Student: What are the starting sequences?

Tutor: The target is a bacterial ketosteroid isomerase: MTQRYNTPQEAEDAFYDALEEGDLQQLLSVWAEADDICCMLPMYPLLQGRQGVTDVFTQLFSQGHGVALAISHLSWIQTDDIAIHQVEETIQVLPADTPPPPPFYGTNIYRKDNTGWRLIVHQNAPTPPPPPPEFVMPE

The binder is a nanobody, numbered sequentially along its chain: EVQLVESGGGVVQPGGSLRLSCVASRIGPHSQDQAWYRQTPGNQRDWLATINGAMPVYYADSVKGRFTVSRDNAKNTVYLQMNSLRPEDTALYYCRDKERFYWGQGTLVTVSS

Structure prediction before any mutation:
């Protein structure tokens, strides 16, 4: 065990760095060695456990590259052994002539164990669209 | 491409203070996180603090109460004010913009008598 994440933020950094590199081995090392982990991505089935997480990211990286995301924290909750980070994820590198997709909300849950902090839940949801004009309040 | 330049490191006695700066050539609006890290030889980088415009600044326990992060958006600059420095704060200090892969060269802080 050569990588220890001493804070949830260091585990989160490693997750997004591995995602950007398309480095499946490094990405899987951030996830807890446990059966109760899960990943919920838009348009993918709910995938649970180490095999489920492996399958989703194997498919995600099947084109031979990762996904570069900028993140901003929207909330940050931490107890002694659980951390919950809500983030907004924005794709930084887009194919030519493709309009940028809307950002996604992300919920990342980390658990501290005897190996340090590890990711146990990664969930994305799309951000809401702007409200229709009839919902915009006059000043 | 974003380039990050840390500065303000030096040699200081225990109990002293230093202020580090991180200047980016192109920083987006306040919605992106900026963070400070430090690293000693043979060890991984340690996260110290994260600032953005939407939340309070969060600090690692090892520096809470001694270090303060602030940001001057007009100058694209993030600051790390380090007070009550200890020999174990000796390290190479880095800032990072959360656009990943944007690490600077770091600035060396040495705390010794």
């Amino acid at each position: 065990m050569t990588q220890r994440y001493n804070t949830p933020q260091e585990a989160e950094d490693a997750f997004y760095d591995a995602l950007e590199e398309g480095d499946l081995q490094q990405l899987l090392s951030v996830w807890a060695e446990a059966d109760d982990i899960c990943c919920m991505l838009p348009m993918y089935p709910l995938l649970q456990g180490r095999q489920g997480v492996t399958d989703v990211f194997t498919q995600l990286f099947s084109q031979g590259h990762g996904v570069a995301l900028a993140i901003s924290h929207l909330s940050w909750i931490q107890t002694d052994d659980i951390a919950i980070h809500q983030v907004e994820e924005t794709i930084q590198v887009l194919p030519a002539d493709t309009p940028p997709p809307p950002p996604f909300y992300g919920t990342n849950i980390y658990r501290k164990d005897n190996t340090g902090w590890r990711l146990i839940v990664h969930q994305n949801a799309p951000t809401p669209p702007p409200p229709p004009p009839e919902f915009v309040m006059p000043e | 491409e974003v380039q990050l330049v840390e500065s303000g490191g030096g040699v200081v006695q225990p109990g002293g203070s230093l202020r580090l700066s991180c200047v980016a050539s192109r920083i987006g609006p306040h919605s992106q996180d900026q963070a400070w890290y430090r690293q000693t030889p043979g060890n991984q980088r340690d996260w110290l603090a994260t600032i953005n415009g939407a939340m309070p600044v969060y600090y690692a326990d090892s520096v809470k109460g001694r270090f303060t992060v602030s940001r001057d958006n007009a100058k694209n600059t993030v600051y790390l004010q380090m007070n009550s420095l200890r020999p174990e704060d000796t390290a190479l200090y880095y800032c990072r913009d959360k656009e990943r892969f944007y690490w600077g060269q770091g600035t060396l802080v040495t705390v010794s008598s």

Student: Where do they meet?

Tutor: The target offers acidic helical residues, including Asp13, Asp17, Glu20 and Glu21, and a strand running through Ile71, His73 and Trp76. The binder's CDR1 and CDR2 face the strand, while CDR3 and part of the framework meet the helical region. All structures and binding effects here are computed estimates that would need experiments to confirm.

Student: Does N52Q sacrifice binding strength?

Tutor: Yes, predicted strength falls sharply. The binder's Asn52, in CDR2, hydrogen-bonds to the backbone of target His73. Glutamine keeps the amide but adds a carbon, perhaps overshooting that partner, and no reliable binding arrangement emerges.

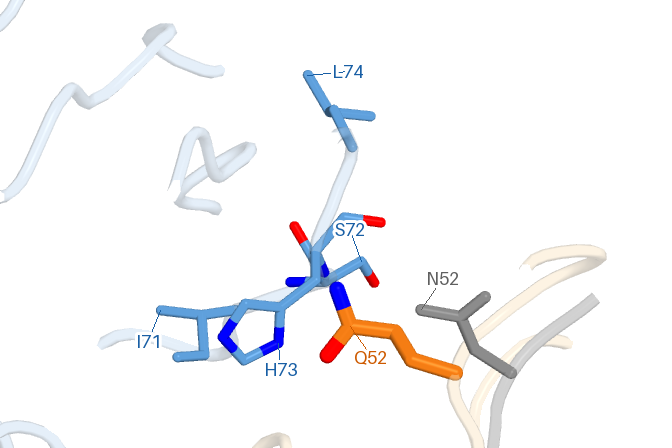
N52Q overlaid on the earlier pose near Ser72 and His73, with the old side chain gray, the new one orange and target residues blue. The close-ups each come from a single predicted structure, whose polar contacts are dashed; the discussion ignores those that don't recur across predictions.

Student: Which binds more tightly, the F101Y variant or the running best?

Tutor: Neither; they look equivalent in the predictions. In CDR3, Phe101 rests against target Glu20 and Glu21, and tyrosine against Asp17 and Glu20. Neither neutral ring offsets those charges.

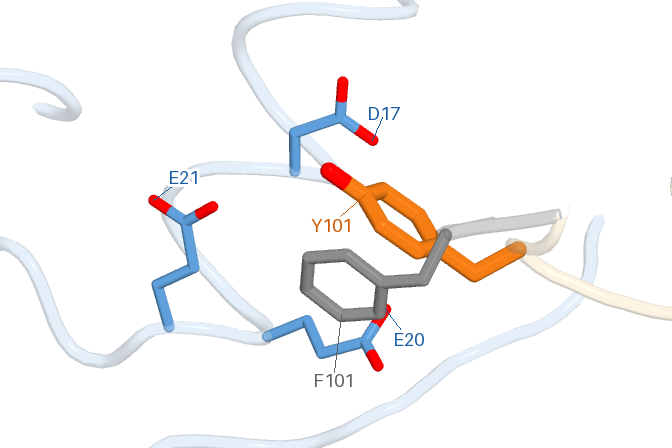
F101Y beside target Asp17, Glu20 and Glu21.

Student: Can you tell me whether A54E damages the interface?

Tutor: Yes, modelled binding suffers badly, with no dependable pose. Ala54 in CDR2 has no lasting target contact, so lost contacts don't explain it. Another negative charge near an acidic target may be unwelcome.

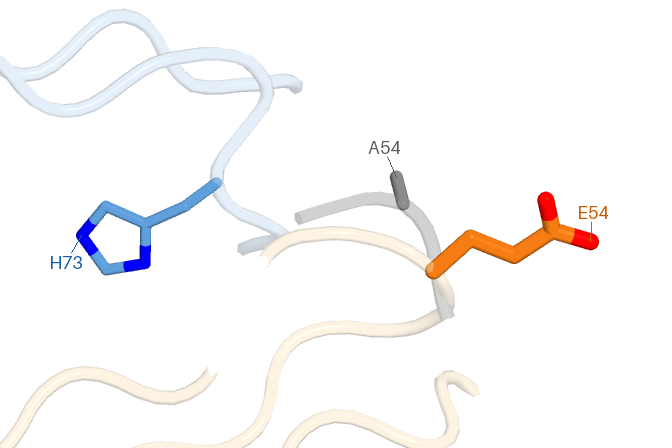
A54E overlaid on the earlier pose near target His73.

Student: Is the binder improved by M55G, Y58L and R100Y together?

Tutor: It appears not; predicted binding is far worse and the pose uncertain. In CDR2, Met55 lies along target His73 through Trp76, and Tyr58 against Trp76; CDR3's Arg100 only grazes Gln92. Smaller CDR2 side chains could strip away packing, but no mutation can be singled out.

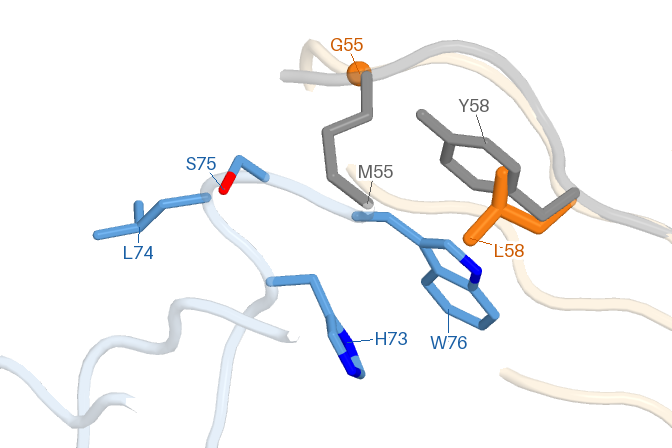
M55G and Y58L overlaid on the earlier pose along target His73 to Trp76.

Student: Does M55W cost binding strength?

Tutor: Yes, a great deal, by prediction, and the complex no longer settles convincingly. Flexible methionine can follow the target strand where a rigid indole may not fit.

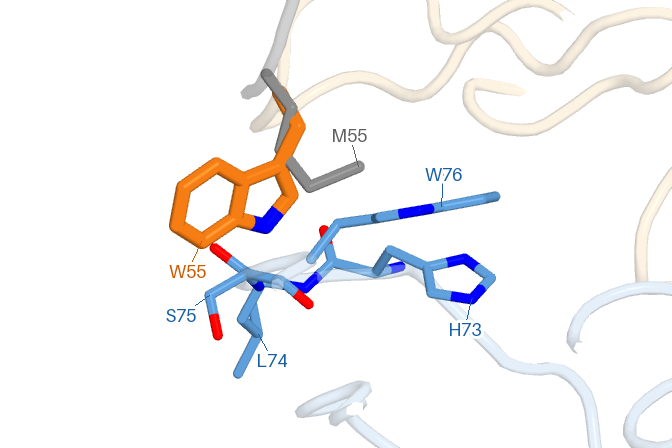
M55W overlaid on the earlier pose along target His73 to Trp76.

Student: Compare the N52F, E99T, F101R variant with the running best: which binds more tightly?

Tutor: The running best, by a wide predicted margin. The variant has no trustworthy pose. It alters Asn52's hydrogen bond, Phe101's packing and CDR3's Glu99, whose backbone bonds to target Gln92. Given N52Q, losing the asparagine is a plausible cause.

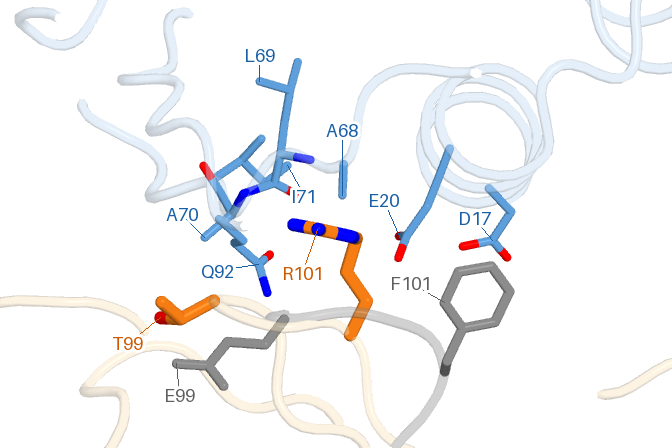
F101R and E99T overlaid on the earlier pose near target Asp17, Glu20 and Gln92.

Student: Would S31D, T50R and R100G damage the interface?

Tutor: Yes, binding is expected to suffer severely, and the placement becomes unreliable. CDR1's Ser31 bonds through its backbone to target Ser72, and CDR2's Thr50 touches Trp76. Arginine might crowd that spot, though the other mutations could also contribute.

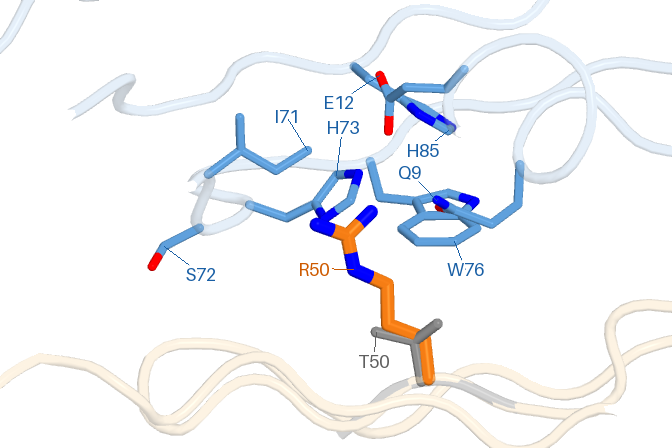
T50R overlaid on the earlier pose near target Gln9, His73 and Trp76.

Student: Is the binder improved by E99R?

Tutor: It appears not; predicted binding hardly changes. The backbone bond to target Gln92 gives way to packing against Ala70. Arginine finds no salt bridge here, which may be why reversing the charge achieves little.

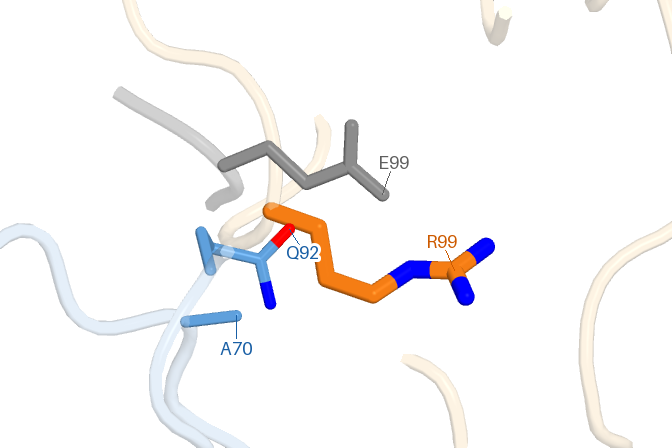
E99R beside target Ala70 and Gln92.

Student: Does F101R alone sacrifice binding strength?

Tutor: No, predicted strength improves greatly, and this becomes the running best. Where phenylalanine only packed against acids, Arg101 forms a salt bridge with target Glu20. Its neighbours engage too: Arg100 pairs with Asp17 and bonds to Asp13's backbone, while Lys98 makes a backbone-to-backbone hydrogen bond with Ile71. The earlier triple containing F101R therefore probably suffered from its other mutations.

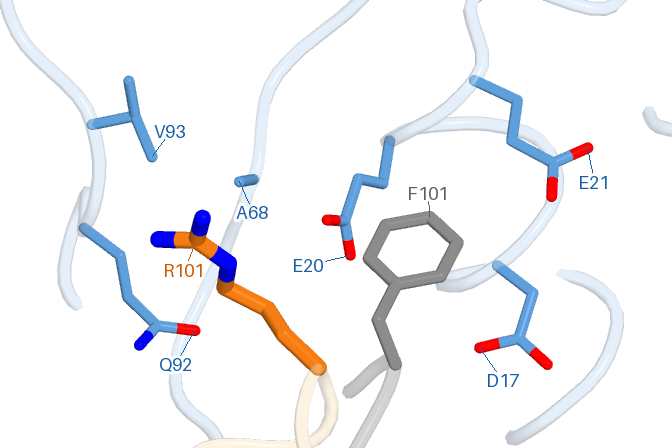
F101R beside target Asp17, Glu20 and Glu21.

Student: Which binds more tightly, the new running best or a variant adding N52K, K98P and R100H?

Tutor: The running best is predicted to be far tighter. Pro98, which has no backbone NH, loses the bond to target Ile71, and His100 gives up arginine's contacts. Lys52 bonds to Ser72 instead of His73, and the binder's Asp33 loses its His73 bonds. Arg101 now pairs with Asp17, apparently without making up the difference.

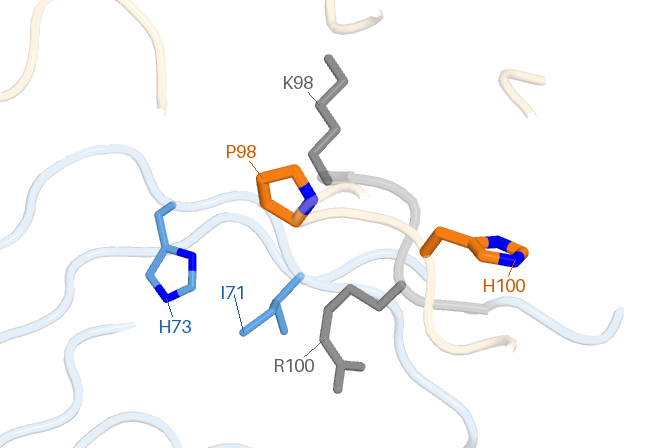
R100H and K98P near target Ile71 and His73, with the old binder overlaid on the new pose.

Student: Can you tell whether N52E, Y58F and R100E harm the interface?

Tutor: Yes, computed binding suffers heavily. Glu52 still bonds to target His73, but the binder's Asp33 no longer does. Phe58 stays against Trp76 without tyrosine's hydrogen bond to its backbone. Glu100 loses the Asp17 salt bridge and may be repelled. Any of these could matter.

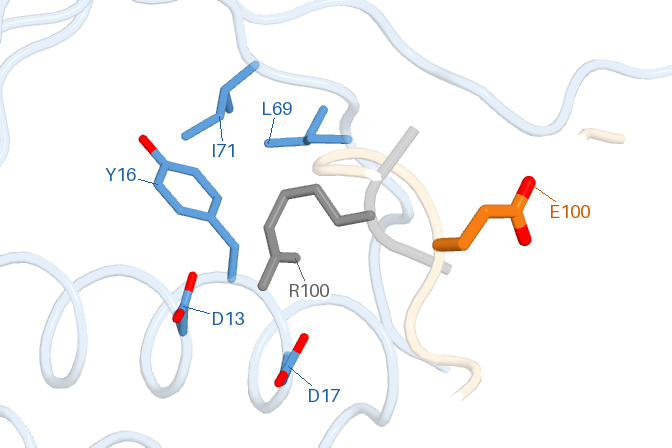
R100E near target Asp13, Tyr16, Asp17 and Ile71.

Student: Is the binder improved by R96W?

Tutor: It appears not; predicted binding worsens drastically, leaving no credible pose. CDR3's Arg96 forms salt bridges with target Asp13 and Asp17, which bulky, neutral tryptophan cannot replace.

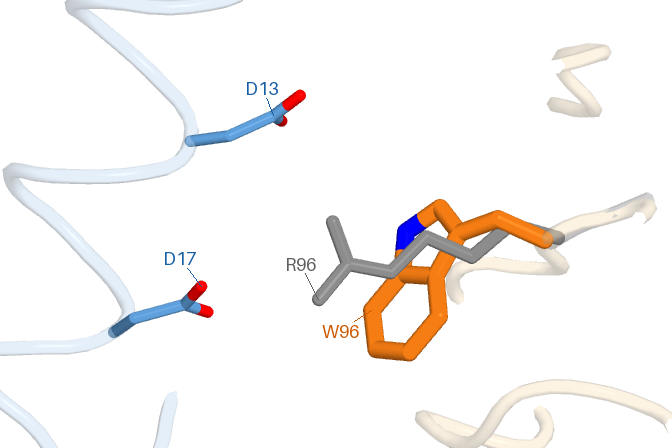
R96W overlaid on the earlier pose beside target Asp13 and Asp17.

Student: Does E99I sacrifice binding strength?

Tutor: No, modelled strength is preserved, and the running best stays. Glu99 rests against target Gln92; isoleucine just brushes Gln92 and Ala70, while the binder's Lys98 picks up contact with Ala70. This position seems tolerant.

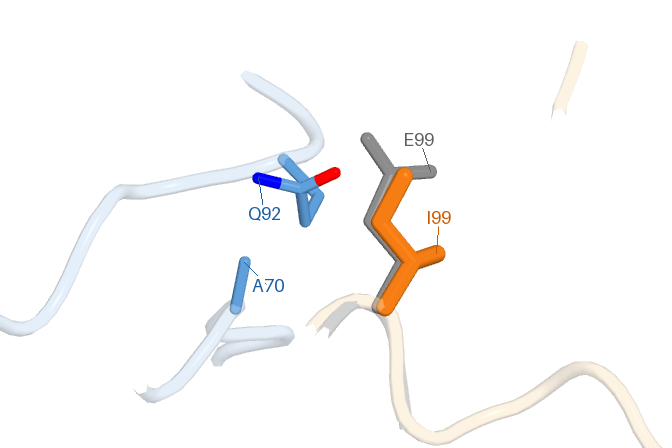
E99I beside target Ala70 and Gln92.

Student: Compare R100I with the running best: which holds the target more tightly?

Tutor: The running best, by far, in the predictions. Arg100 lies against target Tyr16 and Ile71 while bonding to Asp13 and Asp17. Isoleucine keeps none of this, and Lys98's backbone bond to Ile71 also goes. Arginine's reach and charge seem to steady the loop.

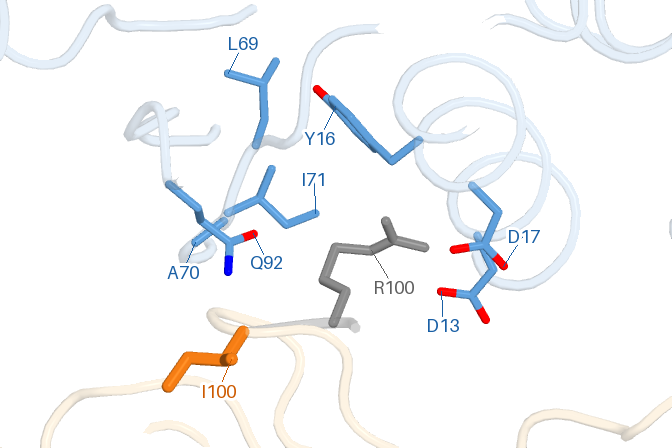
R100I near target Asp13, Tyr16, Asp17 and Ile71.

Student: Would Y58F, R100Y and R101H damage the interface?

Tutor: Yes, predicted binding suffers greatly, with no clear pose. They remove the hydroxyl that bonds to target Trp76 and the arginines paired with Asp17 and Glu20. Lost charge is the likely cause, although this variant cannot separate the effects.

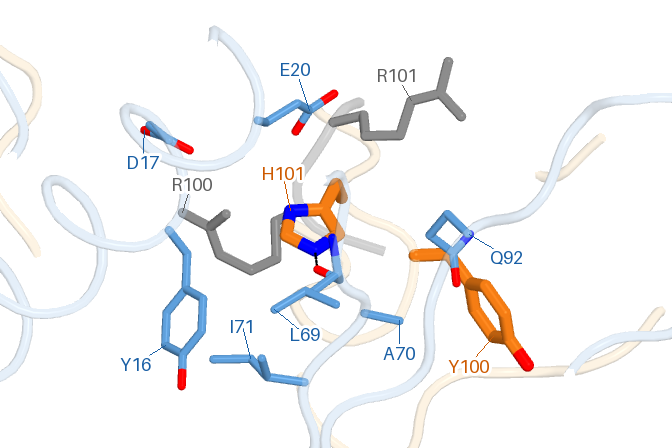
R101H and R100Y near target Tyr16, Asp17 and Glu20.

Student: Is the binder improved by N52Y?

Tutor: It appears not; computed binding is much worse and the arrangement doubtful. A large ring probably cannot reproduce asparagine's close bond to the backbone of target His73.

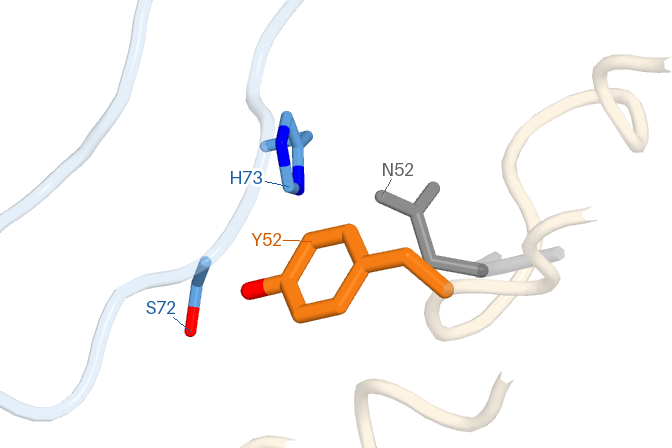
N52Y overlaid on the earlier pose beside target Ser72 and His73.

Student: Do P56E, Y58M and E99T sacrifice binding strength?

Tutor: No, predicted strength plainly improves, making this the running best. CDR2's Pro56 has no stable contact, whereas Glu56 lies against target Trp76. Met58 keeps packing there without tyrosine's hydrogen bond, and Thr99 moves from Gln92 to Ala70. The binder's Asn52 gains contact with Trp76 and Arg100 pairs with Glu20, while Trp47 and Thr50 leave Trp76 and Met55 leaves His73. No single mutation can take the credit.

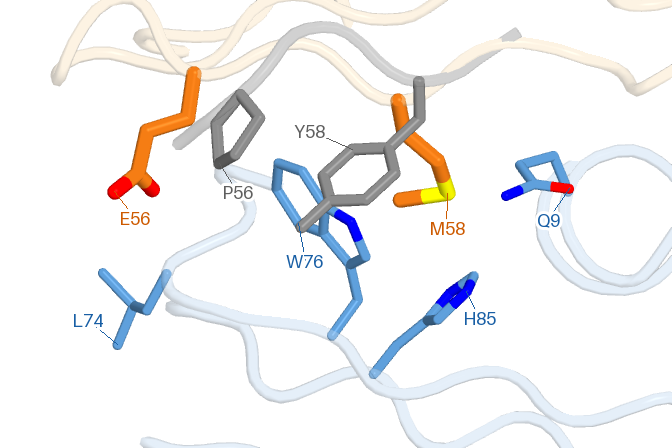
Y58M and P56E near target Leu74 and Trp76.

Student: Which design is best overall?

Tutor: That last variant, carrying P56E, Y58M, E99T and F101R, is predicted to bind far better than the start, with a confidently modelled interface: EVQLVESGGGVVQPGGSLRLSCVASRIGPHSQDQAWYRQTPGNQRDWLATINGAMEVMYADSVKGRFTVSRDNAKNTVYLQMNSLRPEDTALYYCRDKTRRYWGQGTLVTVSS

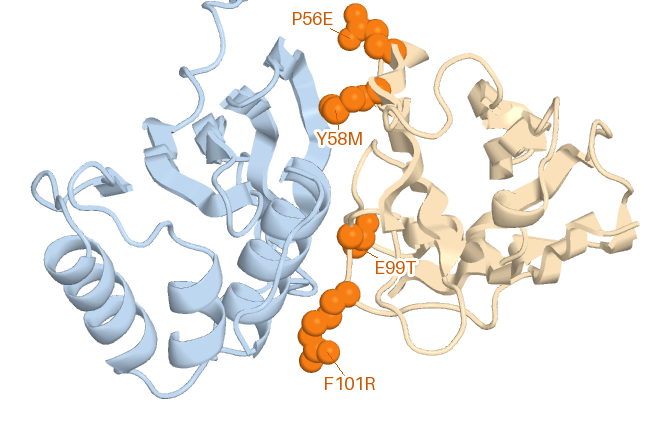
The final complex, with the target pale blue, the binder pale orange and side chains that differ from the start as orange spheres.

Student: What does this target want from a binder?

Tutor: The predictions favor positive CDR3 side chains facing its acids. In the final model, Arg96 pairs with target Asp13 and Asp17, Lys98 with Asp13, Arg100 with Glu20, and Arg101 with Glu20 and Glu21. Position 99 accepts varied chemistry.

Along the strand, they favor compact polar Asn52 and Asp33 bonding to target His73, and packing around Trp76, here from Glu56 and Met58. The framework's Tyr37 and Trp47 support the helical side, though neither is varied. The predictions argue against enlarging Asn52, placing glutamate at 54 or tryptophan at 55, and trading the arginines at 96, 100 or 101 for uncharged side chains.